# Side-chain swaps in an antibody Fv modeled against a Spo0E family phosphatase

An isoleucine on the helical face of the target, ringed by side chains from both antibody chains, was the most distinctive residue of the site. The target was an aspartyl-phosphate phosphatase Spo0E family protein from Rossellomorea, possibly one domain of it. All structures were computed, so every effect on binding reported here is a prediction rather than a measurement.

Target sequence: MITTRDTASEKVILHKISIKQKTMLRIGARYGLNDYRTVRISQELDKLITKYQELNIIKSAECPQR

Starting Fv: VH: QVQLQQSGAELVRPGASVTLSCKASGYTFTSGLMHWVKQTPVHGLEWIGTIIPSSGKAAYNQKFKGKAILTAGKSSSTAYMELRSLTSEDSAVYYCTGGYLLVEYWGQGTLVTVSA VL: DVVMTQTPLSLPVSLGDQASISCRSSQSLVINNVLMFLHWYLQKPGQSPNLLIYKATNRFSGVPDRFSGSGSGTDFTLKISRVEAEDLGVYFCSQTLHIPYTFGGGTKLEIK

A model of the two together, with the target as the first chain:
Amino acid sequence: MITTRDTASEKVILHKISIKQKTMLRIGARYGLNDYRTVRISQELDKLITKYQELNIIKSAECPQR
Amino acid sequence: QVQLQQSGAELVRPGASVTLSCKASGYTFTSGLMHWVKQTPVHGLEWIGTIIPSSGKAAYNQKFKGKAILTAGKSSSTAYMELRSLTSEDSAVYYCTGGYLLVEYWGQGTLVTVSA
Amino acid sequence: DVVMTQTPLSLPVSLGDQASISCRSSQSLVINNVLMFLHWYLQKPGQSPNLLIYKATNRFSGVPDRFSGSGSGTDFTLKISRVEAEDLGVYFCSQTLHIPYTFGGGTKLEIK
């Protein structure tokens, strides 16, 4: 069972991921994929993706057993 | 260098319980996730469950609820899996896997053999 | 549960050949149109699985550039441009979007 709060948190995280991806693509196109700025943004994106996966685990753990 | 060091092989009798351990080093244990995976020739690789070391919350594959119990020691950077009420169906190699990218590092595996 | 179907089950090759392994999922593994929760592993004989490709297309650290991943939605492909002896073993795909997380049945890469 997914709560309304968990759904709102999921949407916020996905929105942040979308913004970070657009930034990474713009910076990558300007400076290259190996540039330190592009690498930093990619690492920040990976952290957001990990938070998204943590949310999914939490939602699964809080779902009542049948 | 990242390592997931698992506890040694177990030879156990049916009905017993066993606890497997997985010690993480080379990364921040509490910033990642830890998964447990069963491998048998018949069923291949099966996800048992995942624990979030920072909170102690775990989620399980329904197939393994009641069979496996996942815990973590934050100060020791060690994940644990208890396997309960062992049967021959529990004979397998068990892996811990995890890291910052969710599944990037694997332990060496722990062989559990359940034999009368 | 999301079913992960790999083809072929066995892939005999000669050294230097290109190899291609397919993984199809019963549900989409994509969110935000670009995030793909599909990963590729190699399990060499006597070893644990090792990550090759994460998020469908990203080579993990230390993985040779002869390995590449592609695909989207429910259809994903791992390619090896020039097979070497060290590439032998069983290749698995996995998905980490839908709980329970699931693995493909494996593709054994072996020399003819």

Binder residues are marked HC (heavy chain) or LC (light chain), and unmarked residues belong to the target. Numbering is sequential along each chain and follows no antibody scheme.

In the starting model, that isoleucine, Ile57, lay between CDR-H2 and CDR-L3. CDR-L1 covered Ile17, Ile49 and Tyr52, while CDR-H3 met Asp46, Thr50 and Gln53. Salt bridges joined HC Lys57 to Glu62 and LC Lys55 to Asp46. Each step was compared with its parent, the best design up to that point.

## 1. LC I31L

The swap LC I31L left the prediction about level. In CDR-L1, the isoleucine had packed against Tyr52, and leucine kept that contact while also reaching Leu14. The two isomers appeared to suit this nonpolar surface equally well, and the starting design remained the parent.

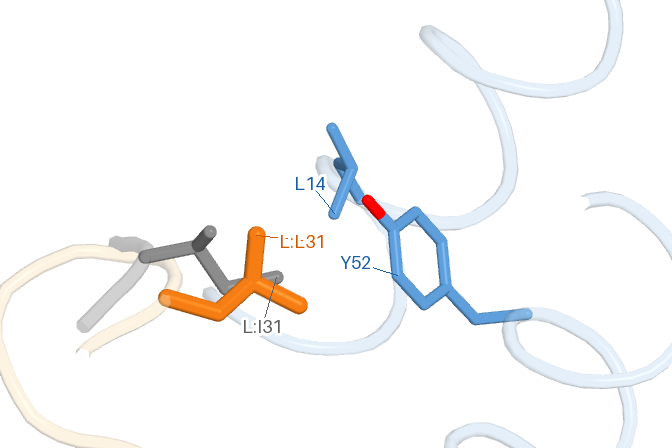
LC I31L beside target Leu14 and Tyr52, with the old side chain in gray, the new one in orange and target residues in blue. Each close-up shows one of several predicted models, with close polar atoms joined by dashes; the text goes by what most predictions agree on, which may be fewer bonds.

## 2. LC L35I/I99V

With LC L35I/I99V, expected binding was essentially unchanged. LC Ile35, in CDR-L1, held Ile49 and traded Ile17 for Gln21. In CDR-L3, the shorter LC Val99 kept Ser60 but gave up Asn56 and Ile57. LC Leu97 gained Tyr52, while HC Lys57 lost its packing on Ile58 and LC Lys55 its packing on Ile49. The changes may have offset one another, and neither swap was kept.

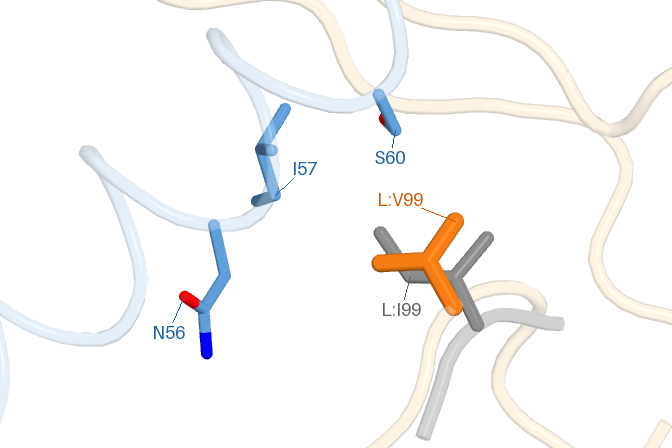
LC I99V with target Asn56, Ile57 and Ser60.

## 3. LC I99S/Y101W

LC I99S/Y101W came out behind in the prediction. Both CDR-L3 residues had rested on Ile57, with LC Ile99 also covering Asn56 and Ser60. The variant could not be placed reliably, so its contacts were unknown. Serine may have removed useful nonpolar surface, or tryptophan may have crowded Ile57. The pair was discarded.

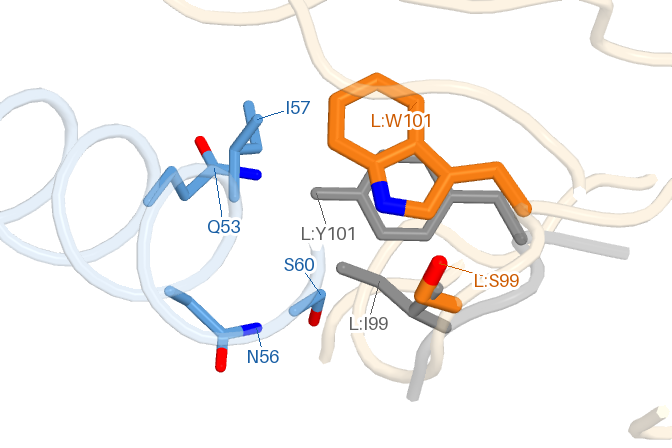
LC I99S/Y101W with target Gln53, Asn56, Ile57 and Ser60.

## 4. LC L35I

On its own, LC L35I made no clear difference to the prediction. Leucine had lain against Ile17 and Ile49, whereas isoleucine retained only Ile49. The Ile17 contact therefore seemed dispensable at this position. The parent stayed as it was.

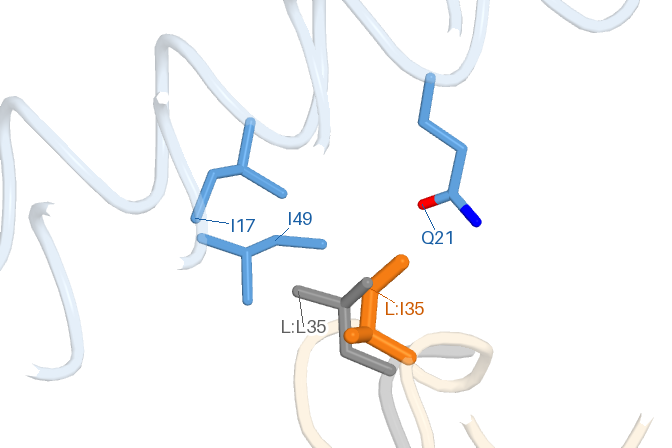
LC L35I with target Ile17, Gln21 and Ile49.

## 5. HC L102G with LC F37Y

The design carrying HC L102G and LC F37Y was expected to be a weaker binder. HC Leu102 in CDR-H3 had leaned on Gln53, and LC Phe37 in CDR-L1 on Ile49, Tyr52 and Gln53. No dependable binding arrangement emerged. Glycine could have left a cavity, and the tyrosine hydroxyl could have been buried without a partner, but these effects were not separable. Both swaps were dropped.

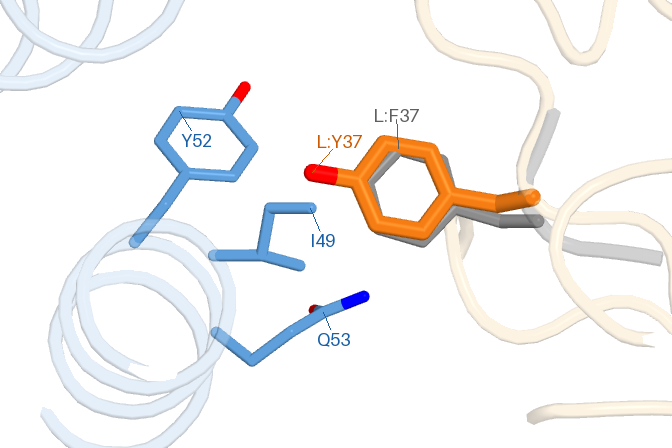
LC F37Y with target Ile49, Tyr52 and Gln53.

## 6. HC S55N

HC S55N came out roughly even with the parent in the prediction. This CDR-H2 serine had no consistent contact with the target, and asparagine only grazed Ile58. A small polar residue at the rim probably contributed little either way, and the swap was not retained.

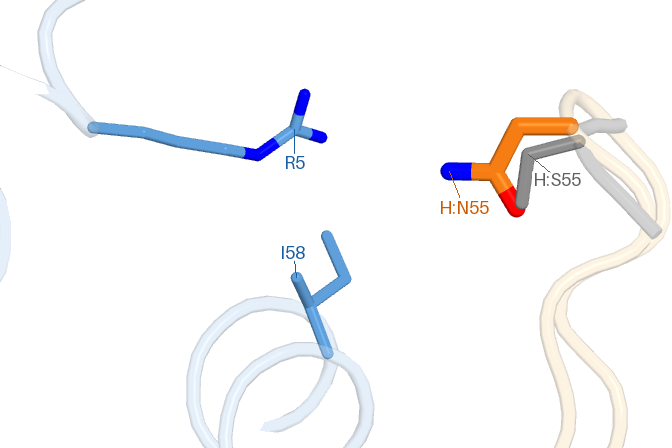
HC S55N with target Arg5 and Ile58.

## 7. HC Y100G

HC Y100G came out ahead in the prediction and became the parent. The CDR-H3 tyrosine had hydrogen-bonded to Thr50 through its backbone, with no packing contact from its ring. Glycine merely brushed Thr50, so the contacts did not explain the gain. Removing the ring or loosening the backbone may have let the loop settle more comfortably.

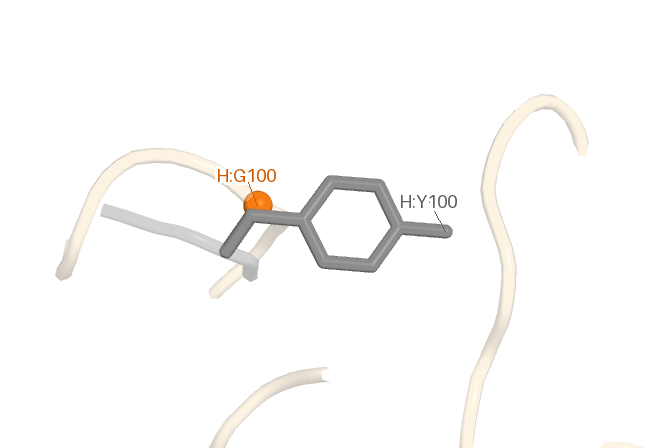
HC Y100G, with no target residue close enough to be drawn.

## 8. HC T50V/I52V

A weaker binder was expected from HC T50V/I52V. Within CDR-H2, HC Val50 touched Ile57 as threonine had, but HC Val52 kept only Glu54 and no longer reached Ile57 or Ile58. HC Leu101 gained Lys47, while HC Leu33 lost Gln53, HC Lys57 lost Ile58 and LC Ile99 lost Ile57. Thinner cover over the two target isoleucines was a plausible cause, although neither swap was tested alone. The parent was unchanged.

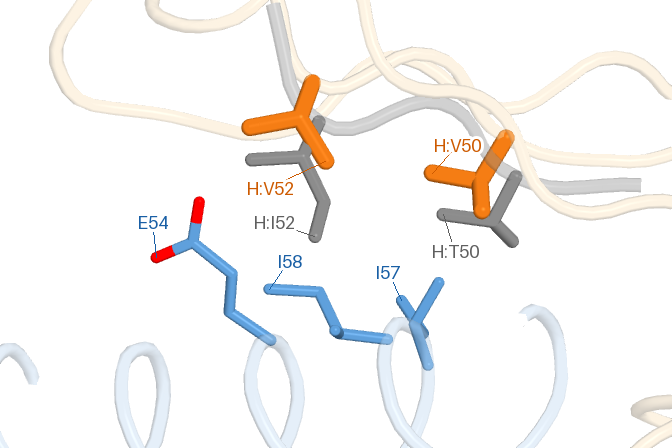
HC T50V/I52V with target Glu54, Ile57 and Ile58.

## 9. HC I52F/L101Y with LC L97F

Combining HC I52F/L101Y with LC L97F put the design far behind in the prediction. In the parent, HC Ile52 had covered Glu54, Ile57 and Ile58, HC Leu101 had met Asp46, and LC Leu97 had skimmed Tyr52 and Asn56. The variant's position on the target was uncertain. Aromatic rings in three different loops may have been too bulky for the helical face, and all were rejected.

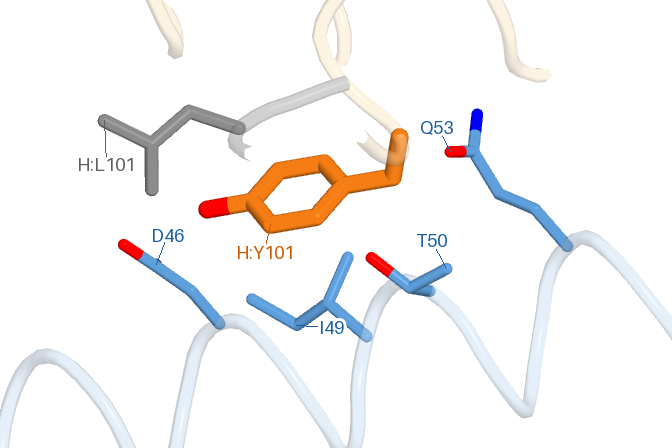
HC L101Y, with the variant laid onto the parent's pose, beside target Asp46, Ile49, Thr50 and Gln53.

## 10. HC G32V with LC L97G

The pairing of HC G32V and LC L97G came out behind in the prediction and was set aside. In CDR-H1, glycine had lightly touched Thr50 and Glu54, and valine brushed only Thr50. LC Gly97 lost the leucine's faint contacts with Tyr52 and Asn56. LC Asn32 gained packing on Leu14, and HC Lys57 slipped off Ile58. These small shifts explained little, though adding or removing a glycine could have altered loop shape.

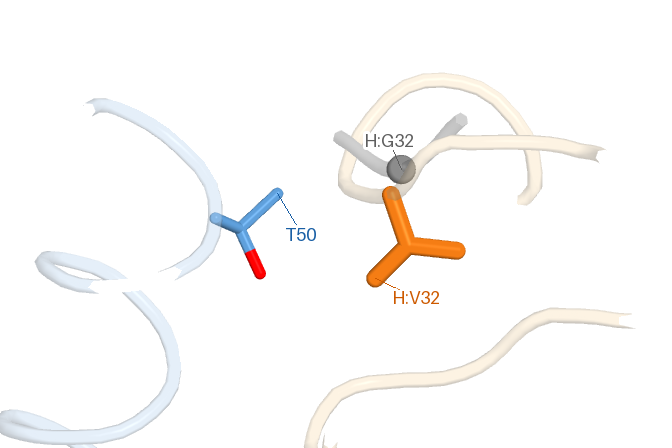
HC G32V with target Thr50.

## 11. HC T50Q with LC I31F/L97I

HC T50Q with LC I31F/L97I was expected to be a much weaker binder. HC Thr50 had sat against Ile57, LC Ile31 against Tyr52, and LC Leu97 at the edge of Tyr52 and Asn56. Modeling gave no trustworthy complex. A long polar glutamine beside Ile57 or a rigid ring beside Tyr52 could have fitted poorly, but no single swap could be blamed. None was carried forward.

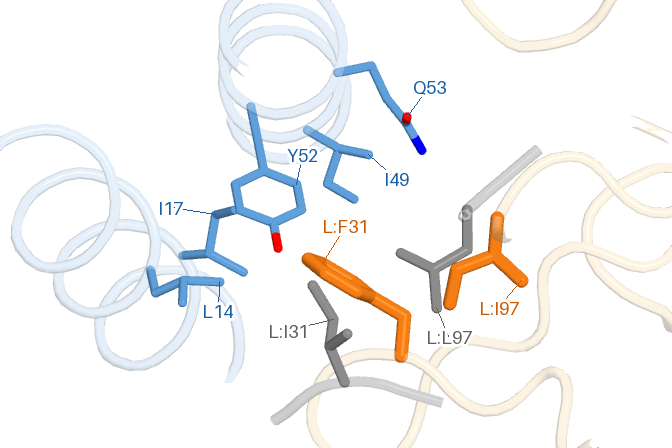
LC I31F/L97I with target Leu14, Ile17, Ile49, Tyr52 and Gln53.

## 12. HC A58T

The single swap HC A58T fell behind the parent in the prediction and was not kept. Alanine and threonine both made only glancing contact with Ile57 and Ala61, so the contacts offered no explanation. A β-branched side chain may have disturbed this stretch of CDR-H2, whose flanking residues both engaged the target.

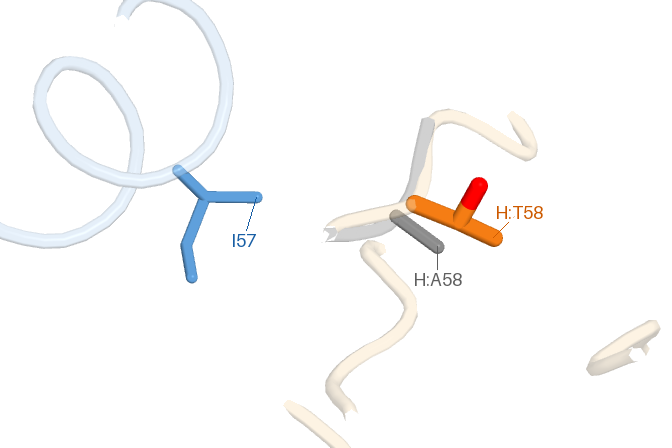
HC A58T with target Ile57.

## 13. HC T50P with LC L97Y

For HC T50P with LC L97Y, the prediction came out far behind. The parent's contacts at these positions were with Ile57 and, lightly, Tyr52 and Asn56, but the variant's could not be established. Proline lacks a backbone NH and may have distorted the strand at the base of CDR-H2, while tyrosine may have crowded CDR-L3. Both were discarded. Every variant that replaced HC Thr50 or LC Leu97 had trailed its parent, though always with other swaps present.

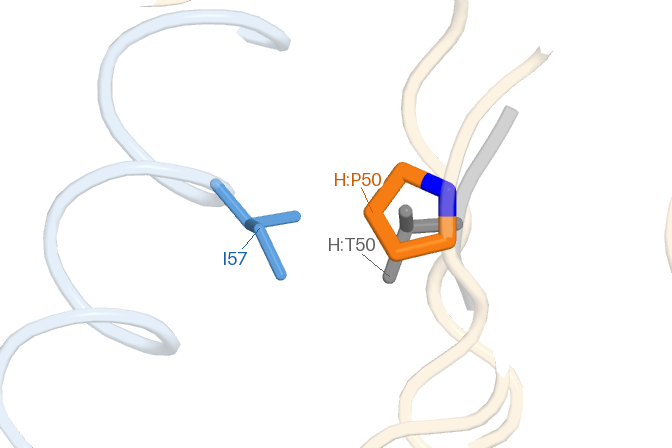
HC T50P with target Ile57.

## 14. HC A59F/L101T/L102N

HC A59F/L101T/L102N was expected to be a weaker binder. HC Phe59 extended the alanine's Ile57 contact to Ile58 and Ala61, and HC Thr101 stayed on Asp46. HC Asn102 packed against and hydrogen-bonded to Gln53, where leucine had only skimmed Ile49, Thr50 and Gln53. HC Gly100 also gained a backbone hydrogen bond to Thr50.

However, HC Ile52 lost Ile57, and HC Lys57 lost both Ile58 and its salt bridge to Glu62. The new contacts apparently failed to make up for the disruption in CDR-H2, and the parent stood.

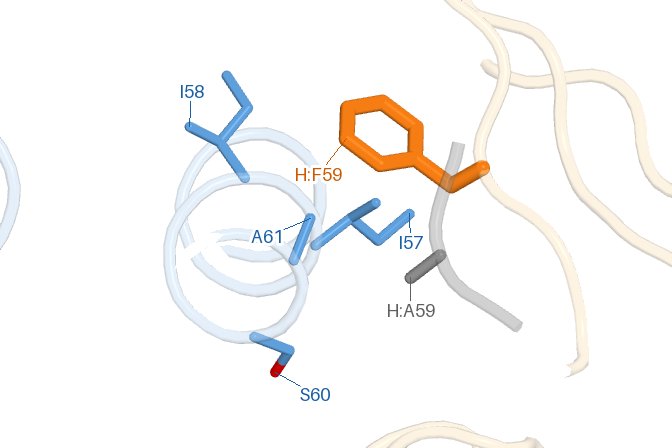
HC A59F with target Ile57, Ile58, Ser60 and Ala61.

## 15. HC A59Y

Tested alone, HC A59Y came out behind in the prediction. Like phenylalanine, tyrosine spread from Ile57 onto Ile58 and Ala61. LC Leu97 gained a backbone hydrogen bond to Asn56 and LC Tyr101 met Ile57, but HC Leu33 lost Gln53. As in step 14, HC Ile52 left Ile57 and HC Lys57 left Ile58. This suggested that a ring here displaced well-fitted neighbors, and alanine was retained.

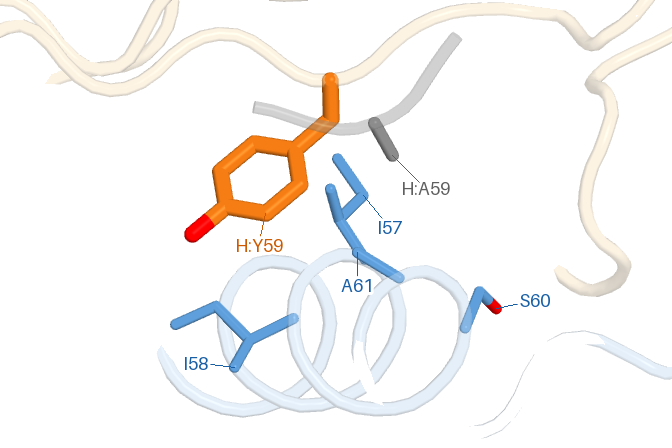
HC A59Y with target Ile57, Ile58, Ser60 and Ala61.

## 16. LC F37L/I99L

LC F37L/I99L was expected to be a stronger binder and replaced the parent. LC Leu37 kept Ile49 but released Tyr52 and Gln53. LC Leu99 lay on Asn56 and Ile57, where isoleucine had lain on Ile57 and Ser60. LC Leu35 lost Ile17, while HC Leu101 gained Lys47 and Thr50, and HC Leu102 gained Asp46. Removing the ring may have let CDR-H3 sit closer to the helix, although the gain could be credited only to the pair.

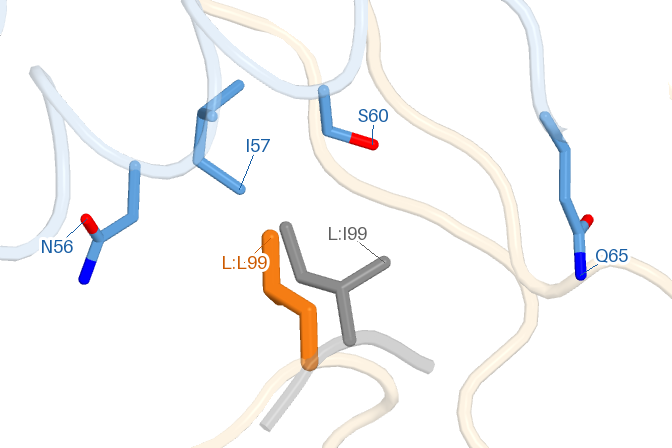
LC I99L with target Asn56, Ile57, Ser60 and Gln65.

## 17. LC I31L/N32L/L35I

The CDR-L1 swaps LC I31L/N32L/L35I came out ahead in the prediction and were all adopted. LC Leu31 stayed on Tyr52, and LC Ile35 kept Ile49 while giving up Gln21 and Leu45. LC Asn32 had hydrogen-bonded to the backbone of Leu14, whereas leucine packed across Leu14, Ile17 and Ser18.

Covering this largely hydrophobic patch plausibly outweighed the lost bond. The other two swaps had each been neutral in the starting design, which pointed toward LC N32L, but it was never tested alone.

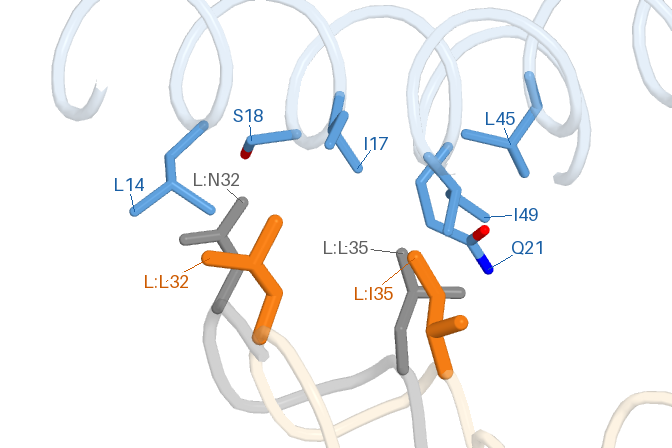
LC N32L/L35I with target Leu14, Ile17, Ser18, Gln21, Leu45 and Ile49.

## 18. HC L101V with LC V34T/N58V

Expected binding held about steady with HC L101V and LC V34T/N58V. HC Val101 kept Lys47 and exchanged Thr50 for Asp46. LC Thr34 loosened the valine's contact with Gln21, and neither LC Asn58 nor LC Val58, in CDR-L2, consistently reached the target. HC Leu33 moved from Gln53 to Ile57, HC Trp47 gained Ile57 and HC Ala59 gained Ala61, while HC Ile52 lost Glu54 and HC Lys57 lost Ile58. These shifts seemed to balance, and the parent was kept.

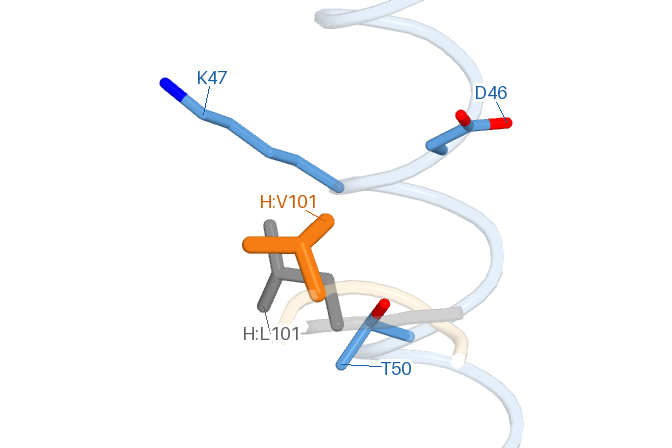
HC L101V with target Asp46, Lys47 and Thr50.

## The resulting design

The best design came from step 17 and carried HC Y100G and LC I31L/N32L/L35I/F37L/I99L. It was expected to be a far stronger binder than the starting Fv, and its interface was modeled with confidence.

Final Fv: VH: QVQLQQSGAELVRPGASVTLSCKASGYTFTSGLMHWVKQTPVHGLEWIGTIIPSSGKAAYNQKFKGKAILTAGKSSSTAYMELRSLTSEDSAVYYCTGGGLLVEYWGQGTLVTVSA VL: DVVMTQTPLSLPVSLGDQASISCRSSQSLVLLNVIMLLHWYLQKPGQSPNLLIYKATNRFSGVPDRFSGSGSGTDFTLKISRVEAEDLGVYFCSQTLHLPYTFGGGTKLEIK

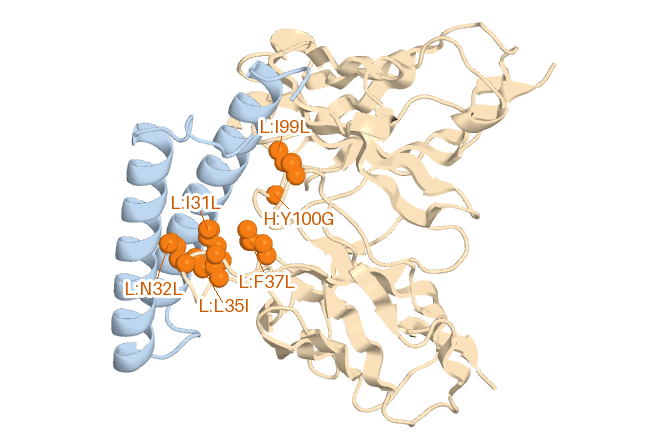
The whole final complex, with the target in pale blue, the binder in pale orange and side chains that differ from the start as orange spheres.

## What the predictions favored at this site

The predictions favored compact, mostly aliphatic side chains against the target helices. Ile57 and Ile58 were best served by the original HC Thr50, HC Ile52 and small HC Ala59, with LC Leu99 on the other side of Ile57. The second hydrophobic surface suited leucine or isoleucine: LC Leu31 on Tyr52, LC Leu32 on Leu14 and Ile17, and LC Ile35 and LC Leu37 on Ile49. In CDR-H3, HC Gly100 was preferred to tyrosine, and HC Leu101 and HC Leu102 covered Asp46, Lys47, Thr50 and Ile49.

Polar contacts completed the modeled interface, though none was probed by a swap of its own. HC Lys57 paired with Glu62, LC Lys55 paired with Asp46, LC Thr96 hydrogen-bonded to Gln53, and framework HC Lys65 hydrogen-bonded to the backbone of Pro64.

The predictions argued against added bulk: every variant that introduced an aromatic side chain came out behind, although only HC A59Y did so in isolation. HC A58T was also disfavored, as were combinations that shortened HC Ile52 or replaced HC Thr50 or LC Leu97. Overall, they favored covering the target's hydrophobic patches without displacing neighboring side chains.